The target is the lysozyme inhibitor LprI-like N-terminal domain-containing protein from Pseudoduganella.

Target sequence: MWRKFILACACAMAFTEVHGEPQVDAAAAVLEQCDEFSQAGFRECLQRKVRNSLKSLARAEARAAISVERWDEDEQYIARARSRLRASKNAFVKYRDAQCAFATSLGGGAIGAALEMRRLACVYGLNTERTVALKRLTETMPLE

Parent nanobody, numbered sequentially along the chain: EVQLVESGGGLVQAGGSLRLSCVASGITSRLYFAAWYRQPPGNERDWVATIIGKDGKQADSVKGRFTVSRDNAKNTLYLQMNSLEPEDTATYYCWDIYRLIWGQGTLVTVSS

Folding the sequences together gives this model.
């Protein structure tokens, strides 16, 4: 297997791009993609983007779990990583729902449709950020 | 830094018209969700109008007289105020609902 080439070559480039790049606010990006003339079209686009982000996150969670199980390490370290991945997932879901509810509450009472769209953009953004973070954390793991 | 700057306020006689502008600076993206609020002297801020996309909604007290719109190319929110009445006297504020940023306000005074 050619695992060593990934470590030597990709690590330098991947690490520099990951640490300092201005991250496009994923919530702002999805609003740009979904900005339509009608309010209903805007909402439907955001709902679809959220559904797709949940699917992408679920795949990233599964891939991260596979990477942990295949990690070229002693079982005690794999077991610890497995447990912490599960805890991280559970904490993320609680955080996402609470944060997006809080962000929604800041828009006041006169703009219910905008509040729901803020919530959808928030959920999309957090799902996307975790998807990227899971990939970054596990893509360079030595597997066997 | 993102800032909202309102302009177009001033003194106008009852029955007159004004057009307020709110310019977002420091960003390359649009005002996705935005609103106008007003604060009459000595009172709380009241909702005036909200725009999502090109769909504007106005408070009942100004419906038919005020129209909210935006120009995405200029990153600008507008409030067209017609048939102004003395009770419309207030400081008018622009609100970016997504970024939770208020402008500094522009004073509208409607004299009888």
């Amino acid at each position: 297997m050619w695992r060593k080439f990934i470590l030597a070559c990709a690590c330098a480039m991947a690490f520099t791009e990951v640490h300092g790049e201005p991250q496009v606010d994923a919530a702002a990006a999805v609003l740009e993609q979904c900005d339509e003339f009608s309010q209903a079209g805007f909402r439907e686009c955001l709902q679809r983007k959220v559904r797709n982000s949940l699917k992408s996150l679920a795949r990233a969670e599964a891939r991260a779990a596979i990477s942990v199980e295949r990690w070229d390490e002693d079982e005690q370290y794999i077991a610890r990583a497995r447990s912490r991945l599960r805890a991280s997932k559970n904490a993320f879901v609680k955080y996402r729902d609470a944060q997006c509810a809080f962000a929604t509450s800041l828009g006041g009472g006169a703009i219910g449709a905008a509040l729901e769209m803020r919530r959808l953009a928030c959920v999309y953004g957090l799902n996307t950020e975790r998807t990227v973070a899971l990939k970054r954390l596990t893509e360079t793991m030595p597997l066997e | 830094e993102v800032q909202l700057v309102e302009s177009g306020g001033g003194l106008v006689q009852a029955g007159g018209s004004l057009r307020l502008s709110c310019v977002a600076s420091g960003i390359t993206s649009r005002l996705y969700f935005a609103a106008w609020y007003r604060q009459p002297p000595g009172n709380e801020r009241d909702w005036v109008a909200t725009i999502i996309g090109k769909d504007g909604k106005q408070a009942d007290s100004v419906k038919g007289r005020f129209t909210v719109s935006r120009d995405n190319a200029k990153n600008t929110l507008y409030l067209q105020m017609n048939s102004l009445e003395p009770e419309d006297t207030a400081t008018y504020y622009c609100w970016d609902i997504y970024r939770l940023i208020w402008g500094q306000g522009t004073l509208v005074t409607v004299s009888s």

Every structure and every effect on binding described here is computed by a prediction model, a reasonable guess at best, and none has been measured.

Variant arginine 30 to methionine with phenylalanine 33 to tyrosine: predicted affinity, large loss. Both residues sit in the first binding loop (CDR1). In the parent sequence, Arg30 forms salt bridges with the target's Glu32 and Asp35, while Phe33 lies against the target's Leu31, Phe42, Ala114, Met117 and Arg118. The variant's own contacts cannot be read reliably. Methionine carries no charge to pair with the two acids, which may account for part of the loss. The parent sequence stands.

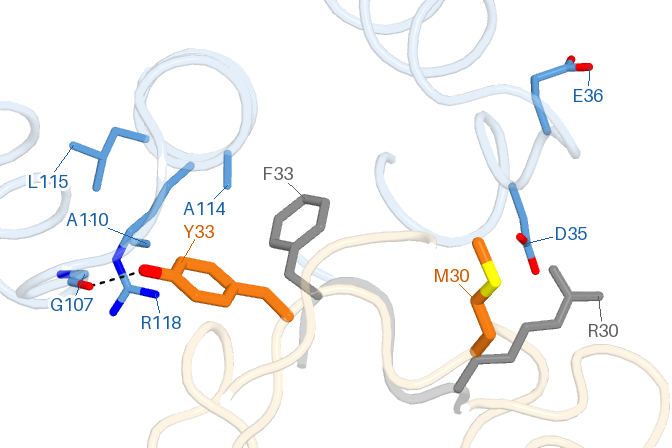
Arginine 30 to methionine and phenylalanine 33 to tyrosine, with the old side chains in gray, the new in orange and target residues, including Asp35, Ala114 and Arg118, in blue. Throughout, dashed lines are the polar contacts of just the one model drawn; some don't hold up in repeat predictions, and the text doesn't count them.

The variant with tyrosine 32 to aspartate, tyrosine 98 to asparagine and leucine 100 to glutamine is set against the parent sequence, and its predicted binding is found to be far inferior. Tyr32, in CDR1, hydrogen-bonds to the backbone of the target's Ala28 and covers its Leu31 and Glu32. In the third loop (CDR3), Tyr98 rests on the target's Leu31 and Leu100 on its Leu106 and Arg118. No dependable pose emerges for the variant. Aspartate at 32 would probably bring a negative charge close to the target's Glu32. The parent sequence is kept.

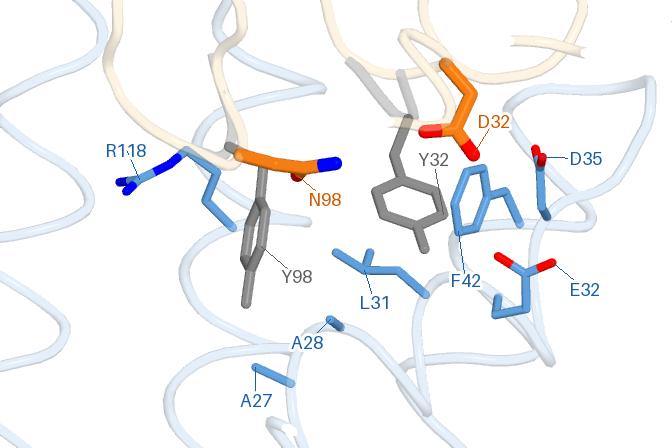
Tyrosine 32 to aspartate and tyrosine 98 to asparagine, laid onto the earlier design's pose, near the target's Ala28, Leu31, Glu32 and Arg118.

The affinity of the variant with arginine 30 to leucine and aspartate 55 to tyrosine is estimated to be lower than that of the parent sequence. Arg30 again gives up its salt bridges to the target's Glu32 and Asp35. Asp55, in the second loop (CDR2), touches the target's Ser38 and Gln39, and its side chain hydrogen-bonds to the backbone of Gln39. How the new residues sit is uncertain, but uncharged leucine cannot replace the salt bridges, a likely contribution to the loss. The parent sequence remains in place.

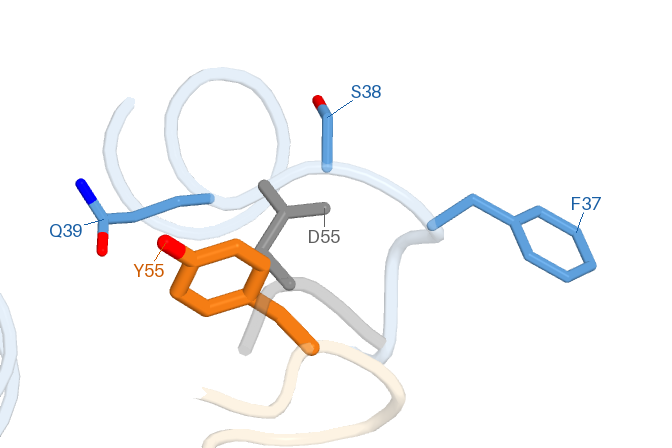
Aspartate 55 to tyrosine, beside the target's Phe37, Ser38 and Gln39.

Tyrosine 32 to asparagine and phenylalanine 33 to tyrosine on the binder: predicted binding well down against the parent sequence. These CDR1 neighbors both face the target's Leu31, with Tyr32 also on Glu32 and Phe33 reaching Phe42, Ala114, Met117 and Arg118. The replacement contacts are unresolved. Asparagine is smaller and has no aromatic ring, so it probably covers Leu31 less well. The change is not carried forward.

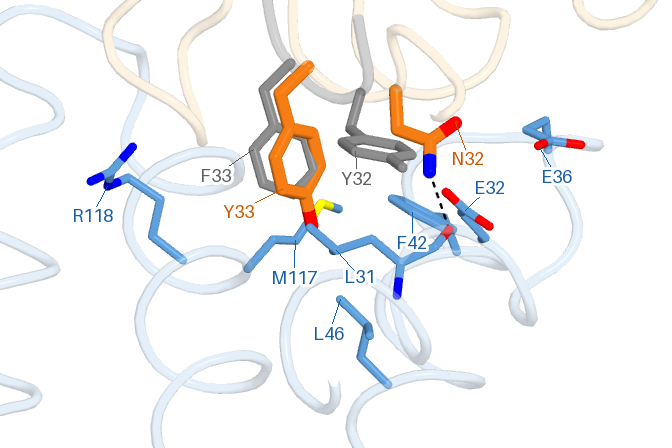
Tyrosine 32 to asparagine and phenylalanine 33 to tyrosine, with the target's Leu31, Glu32, Phe42, Met117 and Arg118.

Variant lysine 54 to valine with leucine 100 to aspartate: predicted affinity, large loss. Lys54, in CDR2, lies along the target's Phe37 and shares a backbone-to-backbone hydrogen bond with it. Leu100, in CDR3, sits against the target's Leu106 and Arg118. The model does not settle on a pose for the pair. A charged aspartate is a poor match for Leu106, which may outweigh any attraction to Arg118. The parent sequence is unchanged.

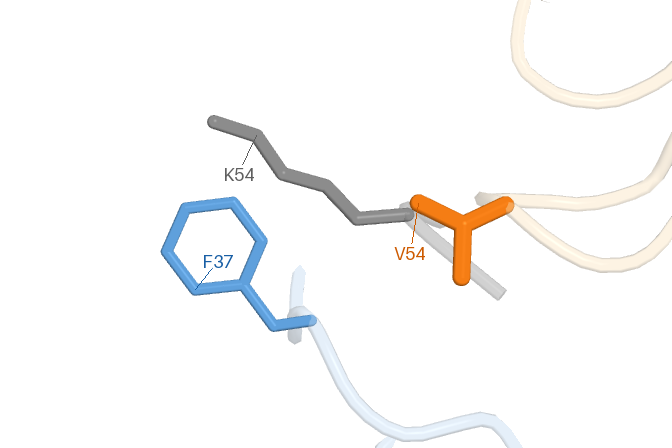
Lysine 54 to valine, next to the target's Phe37.

The variant with phenylalanine 33 to leucine, tyrosine 98 to lysine and leucine 100 to valine is compared with the parent sequence, and its predicted binding is inferior. The three residues spread over the target's Leu31, Phe42, Leu106, Ala114, Met117 and Arg118, and the backbone of Tyr98 also hydrogen-bonds to Arg118. The variant's interface is not clearly defined. Lysine at 98 would set a charge where Tyr98 had covered the greasy Leu31, a plausible cost. The three changes are dropped together, and their shares cannot be separated.

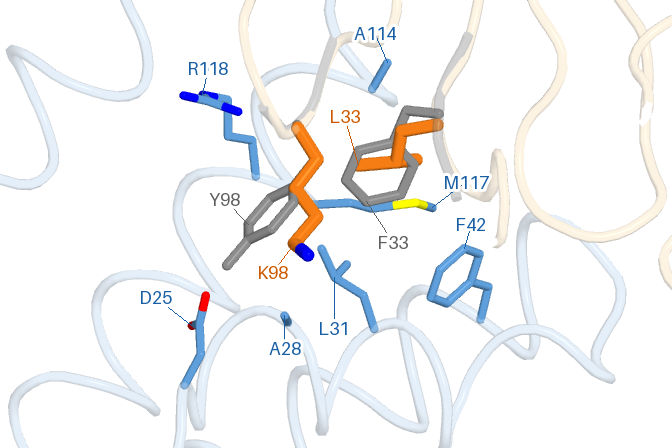
Phenylalanine 33 to leucine and tyrosine 98 to lysine, with the target's Leu31, Phe42, Ala114, Met117 and Arg118.

The affinity of the variant with phenylalanine 33 to tyrosine and glycine 53 to tyrosine is estimated to be far lower than that of the parent sequence. Gly53, in CDR2, only grazes the target's Asp35, Glu36, Phe37 and Phe42, whereas Phe33 makes broad apolar contact. No trustworthy picture of the new side chains is available. Tyrosine is much larger than glycine, and there may be little room for it so close to the target. The parent sequence holds.

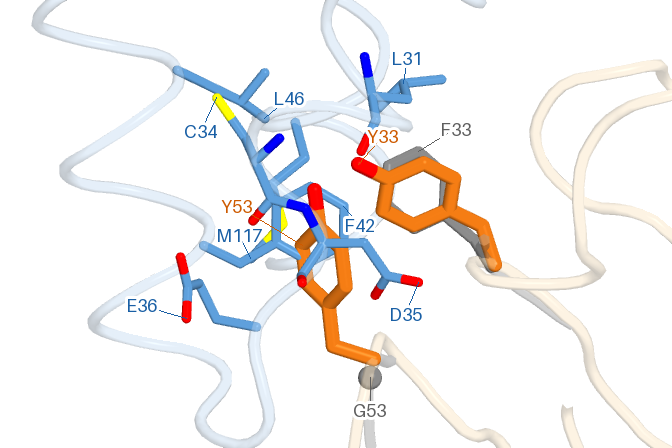
Phenylalanine 33 to tyrosine and glycine 53 to tyrosine, laid onto the earlier design's pose, near the target's Leu31, Asp35, Glu36, Phe42 and Met117.

Lysine 54 to isoleucine and isoleucine 97 to phenylalanine on the binder: predicted binding down against the parent sequence. Lys54 accompanies the target's Phe37, as before. Ile97, in CDR3, fills in against the target's Ile111 and Ala114, and its backbone hydrogen-bonds to Arg118. The variant's arrangement is left open by the model. Phenylalanine is bulkier than isoleucine and may crowd this contact. The next variant starts from the same parent sequence.

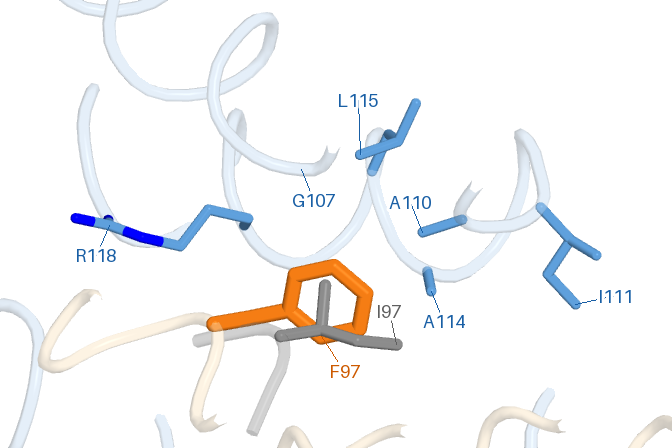
Isoleucine 97 to phenylalanine, with the target's Ala110, Ile111, Ala114 and Arg118.

Variant arginine 30 to histidine with glycine 53 to proline: predicted affinity, large loss. Arg30 is the salt-bridge partner of the target's Glu32 and Asp35, and Gly53 is the small residue passing close to Asp35, Glu36, Phe37 and Phe42. What replaces these contacts is unclear. Histidine is mostly uncharged at neutral pH, so it is probably a weaker partner for the two acids. The parent sequence is retained.

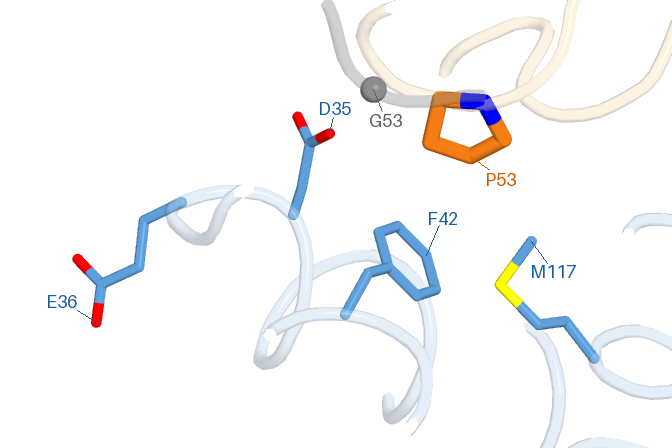
Glycine 53 to proline, near the target's Asp35, Glu36, Phe42 and Met117.

The variant with tyrosine 32 to phenylalanine, lysine 54 to arginine and tyrosine 98 to phenylalanine is set against the parent sequence, and its predicted binding is superior. Phe32 gives up the hydrogen bond to the backbone of the target's Ala28 but keeps Leu31 and Glu32 and adds contact with Asp35. Arg54 touches Glu36 and Phe37 only lightly. Phe98 now covers Ala27 and Ala28 as well as Leu31, and its backbone still bonds to Arg118. The apolar ring at 98 plausibly suits this alanine and leucine patch, though the changes are not tested apart. This variant becomes the parent sequence.

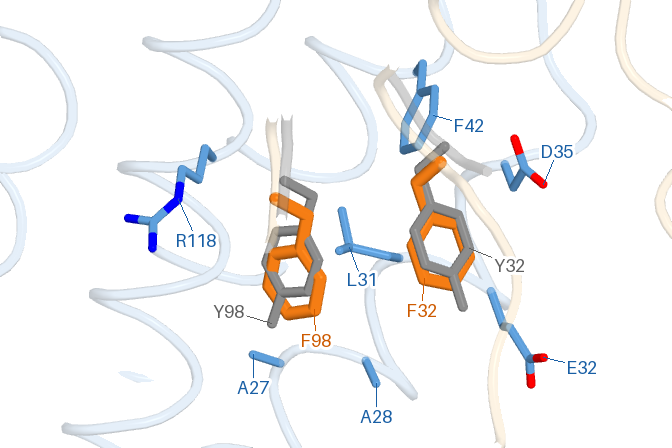
Tyrosine 32 to phenylalanine and tyrosine 98 to phenylalanine, with the target's Ala27, Ala28, Leu31, Glu32, Asp35 and Arg118.

The affinity of the variant with serine 29 to methionine and aspartate 55 to serine is estimated to be far lower than that of the parent sequence. Ser29, in CDR1, brushes the target's Ala28 and Glu32. Asp55 contacts Ser38 and Gln39, with its side chain hydrogen-bonded to the backbone of Gln39. The variant's contacts are not reliably placed. Serine is shorter than aspartate and may fail to keep that bond. The new parent sequence stays.

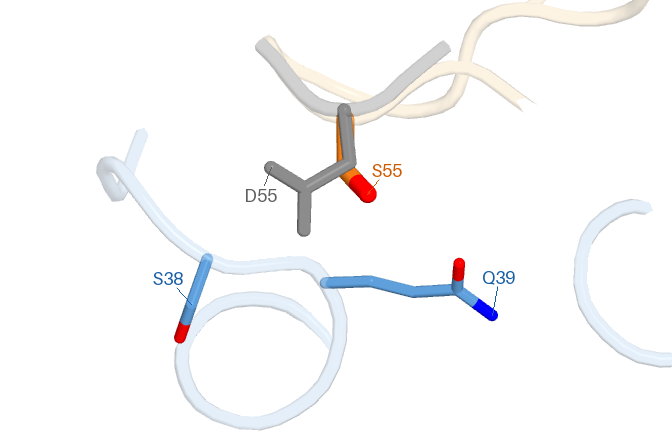
Aspartate 55 to serine, beside the target's Ser38 and Gln39.

Phenylalanine 32 to valine and threonine 50 to proline on the binder: predicted binding well down against the parent sequence. Phe32 spans the target's Leu31, Glu32 and Asp35, and Thr50, in CDR2, meets its Ile111. The model gives no firm view of the replacements. Valine is smaller and lacks the ring, so it probably covers less of the target. Neither change is kept.

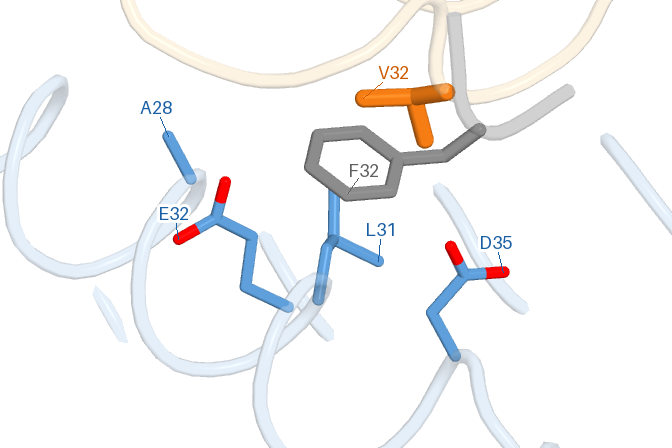
Phenylalanine 32 to valine, laid onto the earlier design's pose, near the target's Ala28, Leu31, Glu32 and Asp35.

Variant threonine 28 to asparagine with lysine 57 to aspartate: predicted affinity, gain. Neither original residue, in CDR1 and CDR2 respectively, holds a steady contact with the target. Asn28 merely skims the target's Asp25, and Asp57 still touches nothing steadily. Elsewhere, Arg30 gains a salt bridge with the target's Glu36 and Arg54 a side-chain hydrogen bond to that residue's backbone, while Trp47, Trp95 and Phe98 each lose a contact. These mixed shifts do not clearly explain the gain. The variant takes over as the parent sequence.

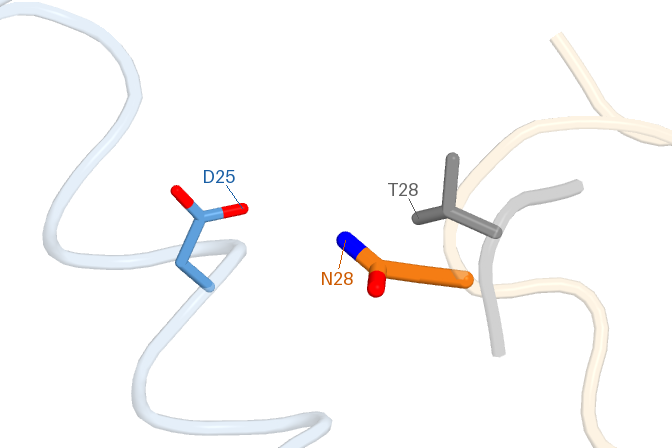
Threonine 28 to asparagine, near the target's Asp25.

The variant with phenylalanine 32 to tyrosine and phenylalanine 33 to leucine is compared with the parent sequence, and its predicted binding is superior. Tyr32 keeps the target's Ala28, Leu31 and Glu32 but releases Asp35. Leu33 lets go of Leu31 yet holds Phe42, Ala114, Met117 and Arg118. Trp47 regains Ala110 and Phe98 regains Ala27. Leucine, though smaller than phenylalanine, is apparently greasy enough for this pocket; beyond that, the contacts leave the gain largely unexplained. Both changes are carried forward.

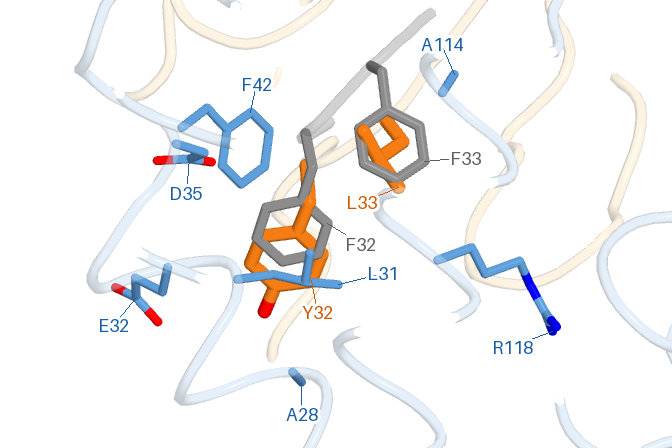
Phenylalanine 32 to tyrosine and phenylalanine 33 to leucine, with the target's Ala28, Leu31, Glu32, Phe42, Ala114 and Arg118.

The affinity of the variant with tyrosine 32 to arginine and leucine 33 to isoleucine is estimated to be far lower than that of the parent sequence. Tyr32 sits on the target's Ala28, Leu31 and Glu32, and Leu33 on its Phe42, Ala114, Met117 and Arg118. The new contacts remain undetermined. Arginine might seem suited to nearby Glu32, but it has no aromatic ring to lay over Ala28 and Leu31, which may matter more. The parent sequence is untouched.

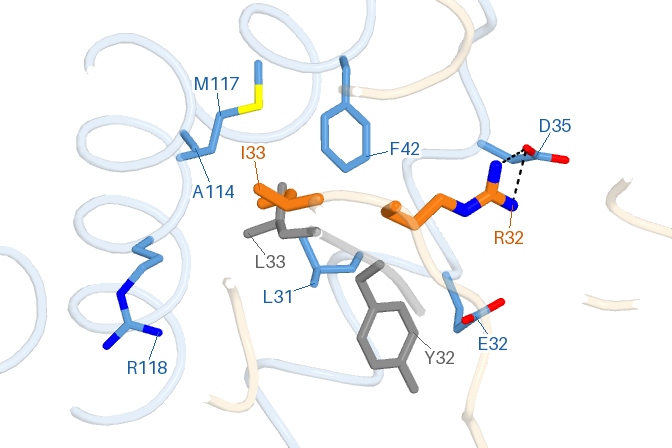
Tyrosine 32 to arginine and leucine 33 to isoleucine, with the target's Leu31, Glu32, Asp35, Phe42, Ala114 and Met117.

Arginine 54 to tyrosine and arginine 99 to lysine on the binder: predicted binding down against the parent sequence. Tyr54 still lies on the target's Phe37 but loses the hydrogen bonds to the backbones of Glu36 and Phe37. Residue 99, in CDR3, has no steady contact before or after. Arg30 also loses its salt bridges to Asp35 and Glu36. Swapping a charged side chain for a neutral one beside Glu36 plausibly contributes. The parent sequence survives.

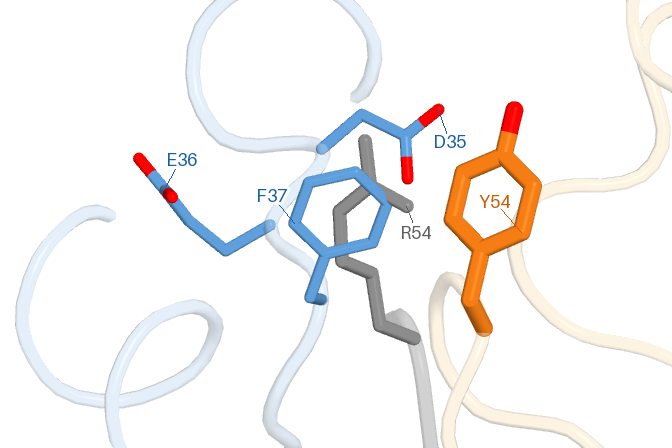
Arginine 54 to tyrosine, with the target's Asp35, Glu36 and Phe37.

Variant tyrosine 32 to tryptophan with isoleucine 52 to tryptophan: predicted affinity, gain. Trp32 covers the target's Ala28, Leu31, Glu32 and Asp35 and hydrogen-bonds to Glu32. Trp52, in CDR2, meets the same residues as Ile52 did: Gln39, Phe42, Ala113, Ala114 and Met117. Tyr37 and Thr50 gain contact with Ile111, and the backbone of Gly53 bonds to Asp35, while Arg30 loses its salt bridge to Glu36. The larger aromatic surfaces probably help, though the two tryptophans are not separated. This variant is adopted.

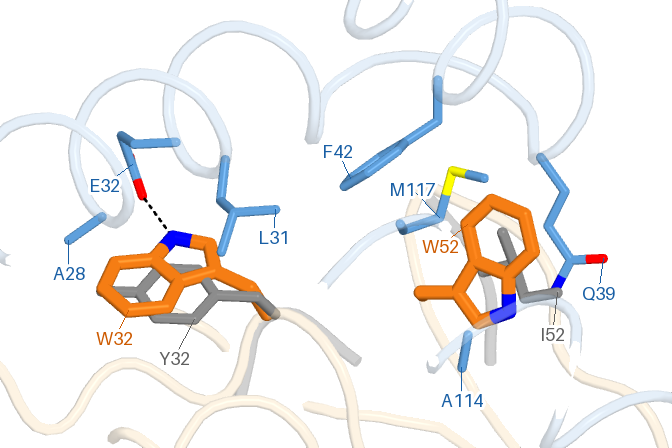
Tyrosine 32 to tryptophan and isoleucine 52 to tryptophan, with the target's Ala28, Leu31, Glu32, Gln39, Phe42, Ala114 and Met117.

This last variant is the overall best, with predicted binding far stronger than that of the starting nanobody.

Final sequence: EVQLVESGGGLVQAGGSLRLSCVASGINSRLWLAAWYRQPPGNERDWVATIWGRDGDQADSVKGRFTVSRDNAKNTLYLQMNSLEPEDTATYYCWDIFRLIWGQGTLVTVSS

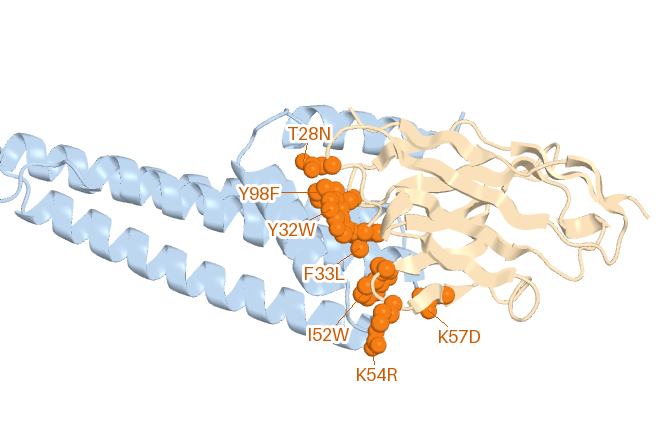
The whole final complex, with the target in pale blue, the binder in pale orange and the side chains that differ from the start as orange spheres.

This target presents a greasy helical surface bordered by acids, and the predictions favor a binder that answers both. Position 32 wants an aromatic side chain: phenylalanine, tyrosine and tryptophan all appear in gains, whereas aspartate, asparagine, valine and arginine appear only in losses. Position 33 accepts phenylalanine or leucine; tyrosine and isoleucine occur only in losing combinations. Tryptophan at 52 and phenylalanine at 98 extend the apolar contact, while asparagine and lysine at 98 accompany losses. Leucine 100 and isoleucine 97 are best left alone, since every replacement tried there came with a loss.

Toward the acids, arginine is favored at 30, where it pairs with the target's Glu32 and Asp35, and at 54, beside Glu36. Neutral replacements at 54 accompany losses, as do methionine, leucine and histidine at 30. Aspartate 55 is worth keeping for its bond to the backbone of Gln39, and glycine 53 for its small size close to the target. Proline at 50 is also best avoided. Asparagine 28 and aspartate 57 came with a gain that their contacts did not explain at the time, although Asp57 hydrogen-bonds to Gln39 in the final model. Because changes were always made in combination, each of these preferences is a lead to test singly, not a settled rule.